# Nanobody variants against an ArsR family transcriptional regulator

Target, an ArsR family transcriptional regulator: MDDDQLDAIFQALSNPTRRALIEELATGPANVTELAEPHDMSLAAVSKHLQVLADAGLIEVEQDGRVRQCHLEAAPLSVAFSWLTQYRVFWEDRLDALADHLEHETND

Starting nanobody (numbered sequentially along the chain): EVQLVESGGGLVQPGRSLTLSCAASGFTSSILAMGWYRQAPGKQRELVAAIVEDATNYADSVKGRFTISRDNAKNSIYLQMNSLRPEDTALYYCAAFILREFKLYWGQGTQVTVSS

Folding the sequences together gives this model.
Amino acid sequence: MDDDQLDAIFQALSNPTRRALIEELATGPANVTELAEPHDMSLAAVSKHLQVLADAGLIEVEQDGRVRQCHLEAAPLSVAFSWLTQYRVFWEDRLDALADHLEHETND
Amino acid sequence: EVQLVESGGGLVQPGRSLTLSCAASGFTSSILAMGWYRQAPGKQRELVAAIVEDATNYADSVKGRFTISRDNAKNSIYLQMNSLRPEDTALYYCAAFILREFKLYWGQGTQVTVSS
Repeated sequence: MDDDQLDAIFQALSNPTRRALIEELATGPANVTELAEPHDMSLAAVSKHLQVLADAGLIEVEQDGRVRQCHLEAAPLSVAFSWLTQYRVFWEDRLDALADHLEHETND
Repeated sequence: EVQLVESGGGLVQPGRSLTLSCAASGFTSSILAMGWYRQAPGKQRELVAAIVEDATNYADSVKGRFTISRDNAKNSIYLQMNSLRPEDTALYYCAAFILREFKLYWGQGTQVTVSS
């Protein structure tokens, strides 16, 4: 997975509505109308969120003439999870070390 | 309270096998992803294996030797470790990512020591 794709995944997941959509799709496929109901949003607004998720590779949308069915793509998520958690562990360690350093610098 | 409890660590000889378990409890939101990480003395914590639904991902150093699996009914993951080597010696941590909270949770770790 390259850095551009990883950035797109993180940007897609930074929005709480999109995170809720992913959680719903983790329980099973759903059509756009079903996904829109809990959010009290227009179908157009939910479709924009779904397009961001699809562009990031996190969902696939199948069109069956009259129904659009959304599916979670778990494989890119598992790869992104491995990169995200390595990154967060690295940053958390660095932030702790920085905090300790700044504390010593400010004890004048 | 959110808990991840690892078990199954121990001292084993090289070439032997070991199975780690991690049970998750106290979560009010669904767990998007779970995984195993390890930290050897003097090294940074590193990914071993991750699982999202049925999709798995492994560190190159363990591919073909280690297998992660998930039991959704028990909210548990497992790590089957075959053909263990001394360089696999580490404290092994379970991790769970809660998407709704955008937060990573850690267990306390279980020690695996591979030595003659």

All structures were computed, and every statement about binding is a prediction drawn from a modelled interface rather than a measurement.

## 1. Mutant L32F/E53A/T56N/L104N

L32F/E53A/T56N/L104N reduced predicted binding relative to the starting nanobody, which remained the current lead. Originally, binder E53 lay against target L72 and A74, and binder L104 against target T85, while the other changed residues made only marginal contact. The mutant could not be placed reliably on the target, so no individual change could be blamed.

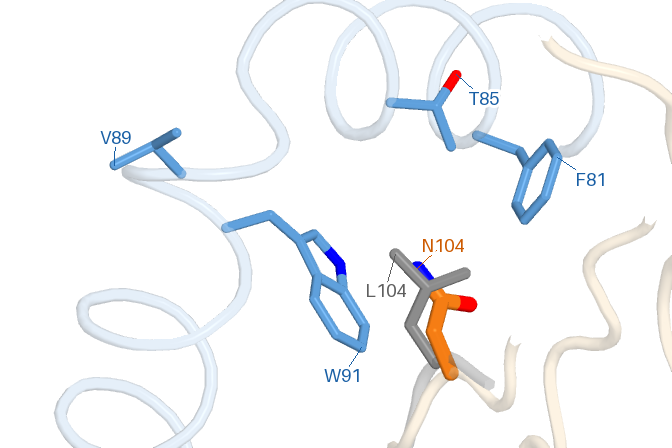
L104N near target F81, T85 and V89, with the old side chain in gray, the new one in orange and target residues in blue. In every panel, a dashed line is a polar contact in that particular model; the text follows the consensus of the predictions, so the two can differ.

## 2. Mutant M34T/E53L

With M34T/E53L, predicted binding was improved, and this mutant became the current lead. Binder L53 kept the glutamate's contacts with target L72 and A74 and added L77, suggesting that a nonpolar side chain better suited this hydrophobic patch. Binder T34, like the methionine, only grazed target F81. The pose also shifted: binder L32 reached target A26 and binder F102 reached target F10, while binder A55 lost its packing and N57 its hydrogen bond. Neither change was tested alone.

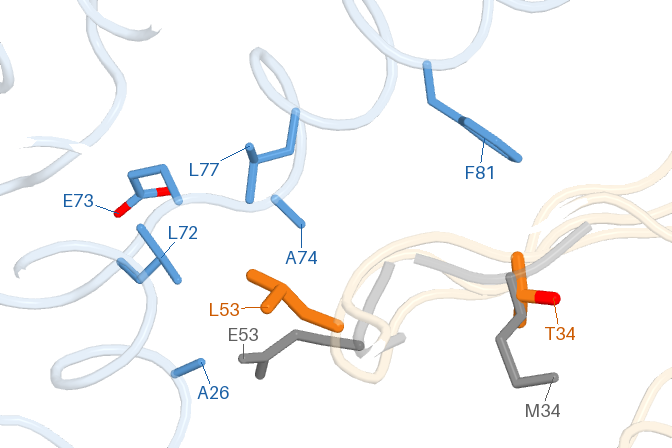
E53L and M34T with target L72, A74, L77 and F81.

## 3. Mutant V52L/L99K/R100N/F102Y

V52L/L99K/R100N/F102Y greatly reduced predicted binding. In the current lead, binder V52 rested on target L77 and S78. In the binder's CDR3 loop, L99 contacted target R19 and I22, R100 formed a salt bridge with target E23, and F102 met target F10, L13 and R19. No dependable pose emerged for the mutant, although a lysine beside the positively charged target R19 was a plausible liability.

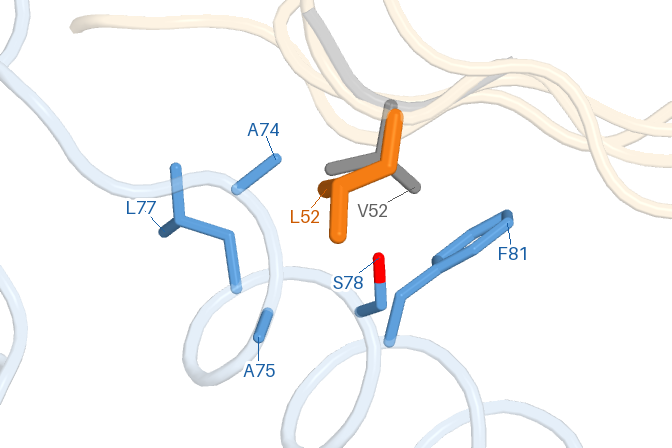
V52L overlaid on the earlier pose, with target L77, S78 and F81.

## 4. Mutant L32F/A33G/F97W

The combination L32F/A33G/F97W improved predicted binding and was carried forward with M34T/E53L as the current lead. Binder W97 retained contact with target F81 and L84, and its larger ring extended to target L13. Binder F32 engaged target I22 and L77 in place of A26. Binder G33 largely gave up contact with target F81, which binder V52 now reached. The larger aromatics probably covered the hydrophobic helix surfaces more fully, but their effect could not be separated from that of the glycine.

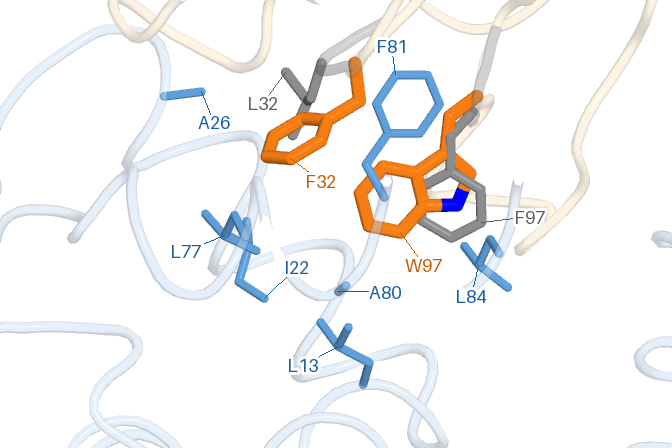
F97W and L32F with target L13, I22, L77, F81 and L84.

## 5. Mutant W97V/L99K/R100H/L104W

For W97V/L99K/R100H/L104W, predicted binding was sharply reduced. Binder W97 and L104 had both covered target F81 and L84, while the backbones of binder L99 and R100 had hydrogen-bonded to target R19. The mutant's placement was uncertain. Removal of the large ring at position 97 and a positive charge at position 99 were both possible causes.

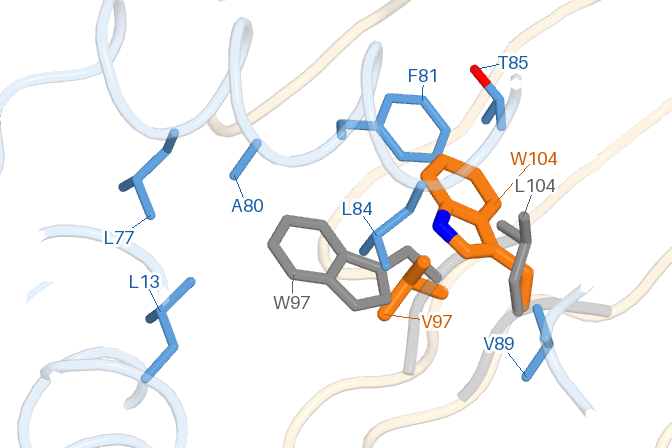
L104W and W97V overlaid on the earlier pose, with target L13, F81, L84 and T85.

## 6. Mutant W97F/I98T/L99I

W97F/I98T/L99I reduced predicted binding. Returning binder position 97 to phenylalanine removed its contact with target L13. Binder I99 kept the backbone hydrogen bond to target R19 but no longer lay against target I22, and position 98 made no consistent contact in either form. The smaller ring and the differently branched isoleucine appeared to reach less of the nonpolar surface.

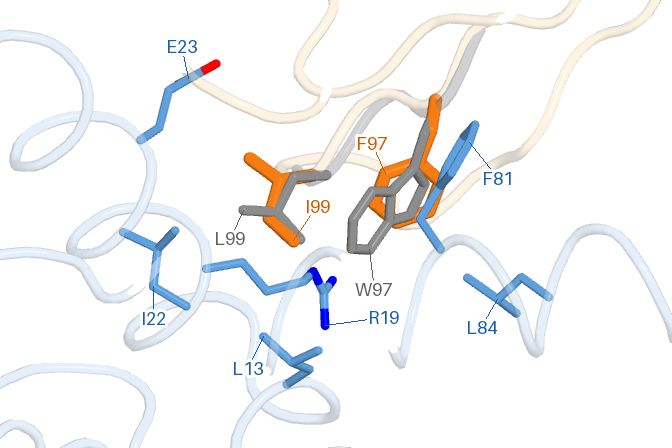
L99I and W97F with target L13, R19, I22 and F81, the old binder overlaid on the new pose.

## 7. Mutant S30V/T34L/G35L/F102M

Introducing S30V/T34L/G35L/F102M strongly reduced predicted binding. Binder M102 kept target R19 but lost the phenylalanine's contacts with target F10 and L13, and binder W97 also lost target L13. Binder V30 gained target E23. Binder L35 met target F81 and T85, but binder A50 and L104, respectively, lost those same partners. The leucine may therefore have displaced existing packing instead of adding to it.

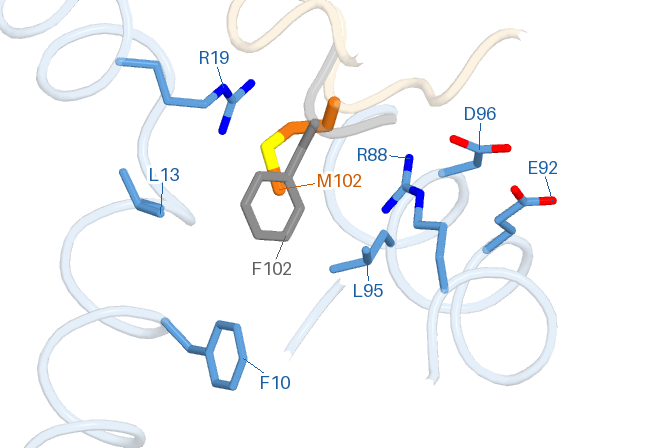
F102M with target F10, L13 and R19.

## 8. Mutant A50Y/F102V/L104I

A50Y/F102V/L104I left predicted binding greatly reduced. Binder I104 preserved the leucine's contacts with target F81, L84 and T85, and binder Y50 added target S78 to F81. Binder V102, however, fell short of target F10 and L13. As in mutant 7, this pointed to a need for the phenylalanine ring, although a cost from the bulky tyrosine could not be excluded.

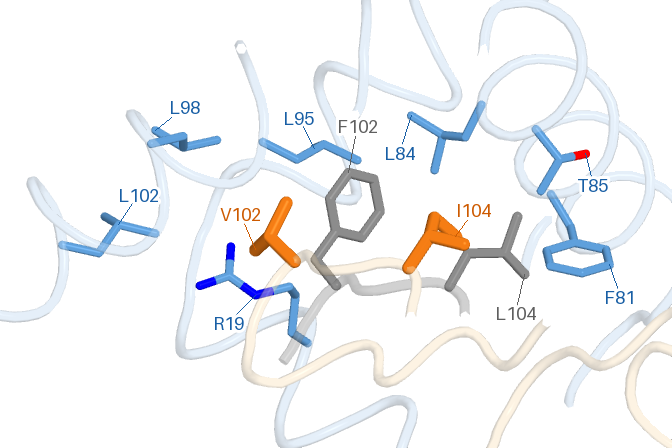
L104I and F102V with target R19, F81, L84 and T85.

## 9. Mutant A55K/L99K/R100H/L104F

In A55K/L99K/R100H/L104F, predicted binding was severely reduced. Binder A55 had only brushed target A74 and S78, whereas the altered CDR3 residues had made close contacts around target R19 and F81. The complex could not be modelled with confidence. Mutants 3 and 5 shared both that behaviour and L99K, which cast suspicion on this change without isolating it.

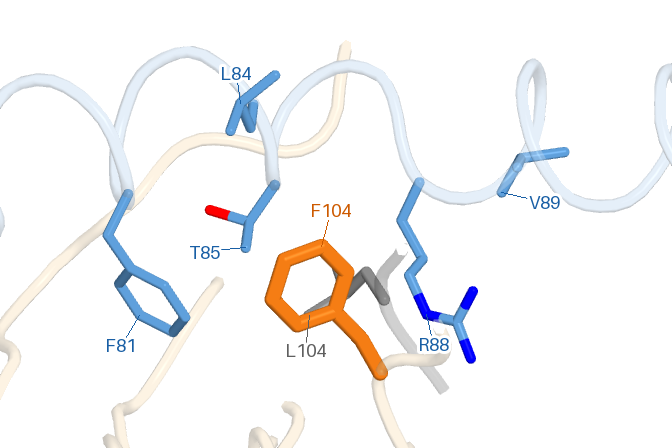
L104F with target F81, L84 and T85.

## 10. Mutant W97F/R100K/F102L/L104F

The changes W97F/R100K/F102L/L104F greatly reduced predicted binding. Binder F97 retained only target F81 and binder L102 only target R19, so neither reached target L13. Binder K100 lost both the backbone hydrogen bond to target R19 and the salt bridge to target E23, while binder F104 kept the leucine's partners. Although each change preserved charge or hydrophobicity, together they seemed to loosen the fit of CDR3.

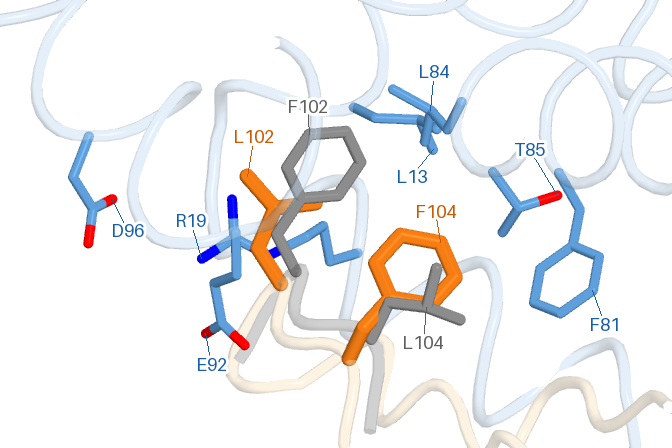
L104F and F102L with target L13, R19, F81, L84 and T85.

## 11. Mutant F32M/L53F/N57F/K103Y

With F32M/L53F/N57F/K103Y, predicted binding was sharply reduced. Binder M32 made no lasting contact where the phenylalanine had bridged target I22 and L77. Binder F53 reached those residues instead but left target A74, binder F57 settled on target A74, A75 and S78, and binder Y103 scarcely met the target. The added aromatic contacts apparently did not replace the ring at position 32, though contacts alone did not explain so large a loss.

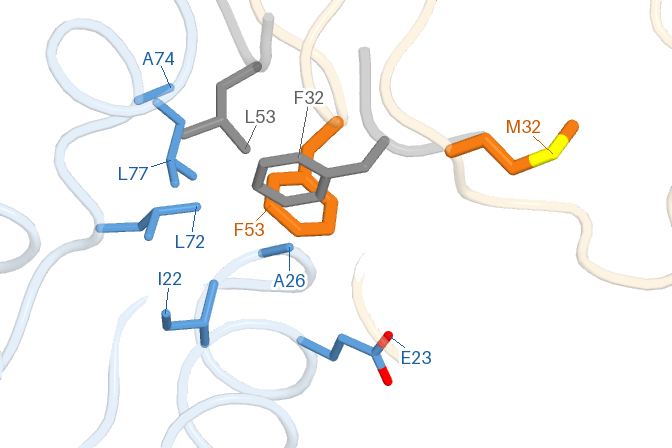
L53F and F32M with target I22, A26, L72, A74 and L77.

## 12. Mutant F32Y/R100K

F32Y/R100K strongly reduced predicted binding. Binder Y32 left target I22 and L77 for E23 and A26, forming a hydrogen bond to the target E23 backbone. Its hydroxyl may have drawn the ring out of a nonpolar site in favor of a polar partner. Binder K100 again lost its hold on target R19 and E23, so either change could have contributed.

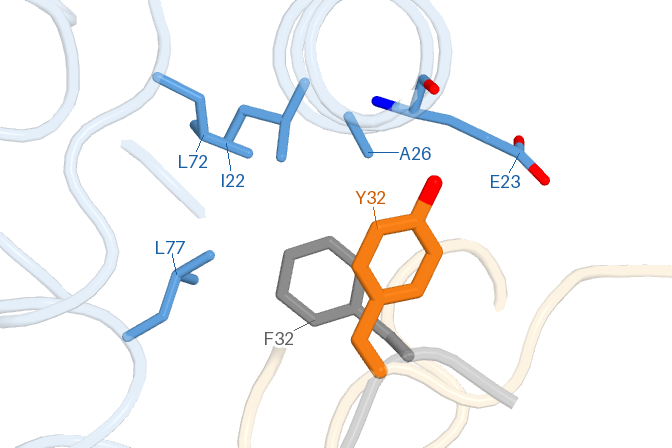
F32Y with target I22, E23, A26 and L77.

## 13. Mutant S30H/T34V/G35L/L104F

For S30H/T34V/G35L/L104F, predicted binding was reduced. Binder positions 30 and 34 stayed peripheral. Binder L35 pressed against target F81 and T85, while binder Y37, F104 and W106 lost their contacts with that threonine, including the hydrogen bond from Y37. As in mutant 7, a leucine in place of glycine seemed to crowd its neighbours off the target.

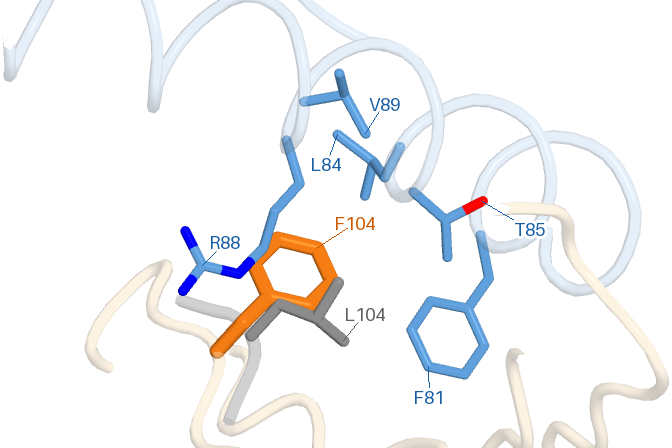
L104F with target F81, L84, T85 and V89.

## 14. Mutant L99R/F102Y/L104V

L99R/F102Y/L104V severely reduced predicted binding. Binder L99 and F102 had both lain against target R19, with nonpolar partners nearby, and binder L104 had covered target F81, L84 and T85. No trustworthy pose was obtained. Arginine at position 99, like lysine, may have been repelled by target R19, but the added hydroxyl at 102 and the shorter side chain at 104 remained alternative explanations.

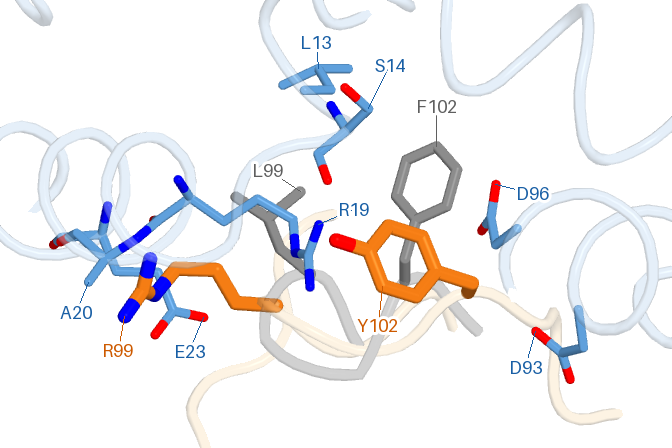
L99R and F102Y overlaid on the earlier pose, with target L13, R19 and E23.

## 15. Mutant W97F/R100K/L104Y

After W97F/R100K/L104Y, predicted binding was greatly reduced. Binder F97 lost target L13 and L84, and binder K100 only skimmed target R19 and E23, without the backbone hydrogen bond. Binder Y104 hydrogen-bonded to the backbone of target F81 but gave up packing against that residue and L84. As in mutant 12, a new tyrosine hydrogen bond did not appear to offset the accompanying losses.

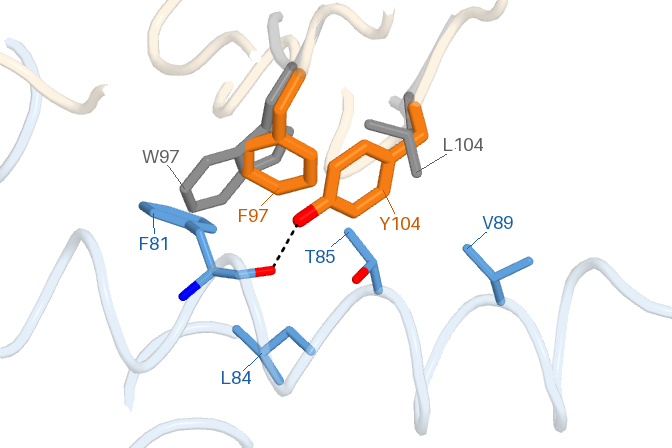
L104Y and W97F with target F81, L84 and T85, the old binder overlaid on the new pose.

## 16. Mutant G33Y/R100Y

The pair G33Y/R100Y sharply reduced predicted binding. Binder G33 had sat just within reach of target F81, and binder R100 had engaged target R19, A20 and E23. The mutant had no reliable placement from which to read new contacts. A tyrosine at position 33 may have been too large for the space beside target F81, but this change was not tested separately.

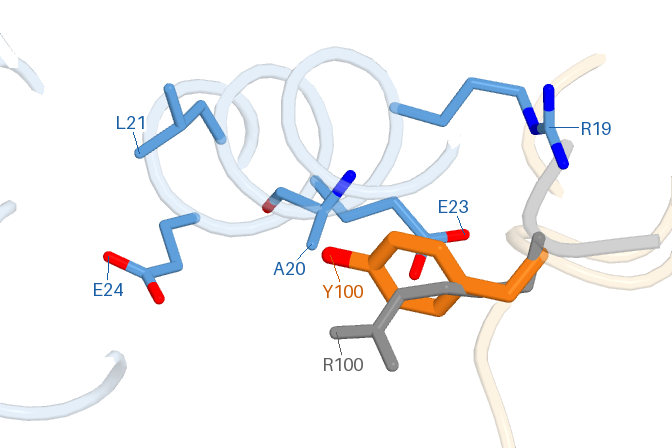
R100Y overlaid on the earlier pose, with target R19, A20 and E23.

## 17. Mutant L53V/A55K/R100S/L104I

L53V/A55K/R100S/L104I improved predicted binding and became the current lead. Binder V53 and I104 preserved their predecessors' contacts. The longer binder K55 lay along target A74 and A75, and binder N57 gained a hydrogen bond to target S78. These CDR2 contacts might explain the gain, although no change was isolated. Binder S100 gave up the salt bridge to target E23 but, unlike K100, kept the backbone hydrogen bond to target R19, suggesting that the backbone mattered more here than the charge.

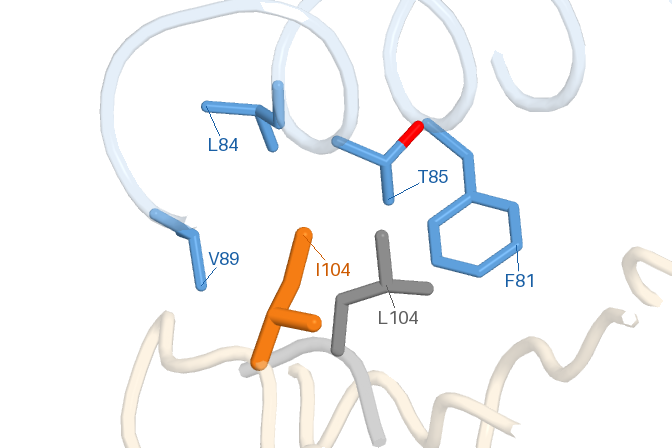
L104I with target F81, L84 and T85.

## Final design and target preferences

The best design overall was mutant 17: EVQLVESGGGLVQPGRSLTLSCAASGFTSSIFGTGWYRQAPGKQRELVAAIVVDKTNYADSVKGRFTISRDNAKNSIYLQMNSLRPEDTALYYCAAWILSEFKIYWGQGTQVTVSS

It carried L32F/A33G/M34T/E53V/A55K/F97W/R100S/L104I. Predicted binding was greatly improved over the starting nanobody, and the interface was modelled with confidence.

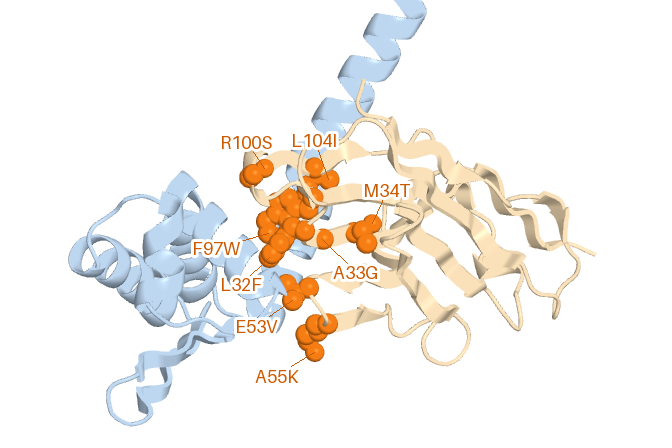
The whole final complex, with the target in pale blue, the binder in pale orange and side chains that differ from the start as orange spheres.

Because changes were always combined, preferences at single positions remained inferences. The predictions favored closely fitted hydrophobic side chains on the target's helices. In binder CDR3, these were tryptophan at 97 against target L13, F81 and L84; leucine at 99 against target R19, I22 and E23; phenylalanine at 102 against target F10, L13 and R19; and leucine or isoleucine at 104 against target F81, L84 and T85. Elsewhere in the binder, they favored phenylalanine at 32 across target I22 and L77, valine at 52 beside target L77 and F81, and leucine or valine at 53 near target L72 and A74, with lysine accepted at 55.

Polar support came from the binder backbone at 99 and 100 to target R19, from binder Y37 to target T85, and from binder N57 to target S78. The salt bridge to target E23 appeared dispensable, since serine sufficed at 100. The predictions disfavored binders with a positive charge at 99, lysine at 100, smaller side chains at 97 or 102, bulky replacements for the glycines at 33 and 35, or tyrosine at the nonpolar positions 32, 102 and 104.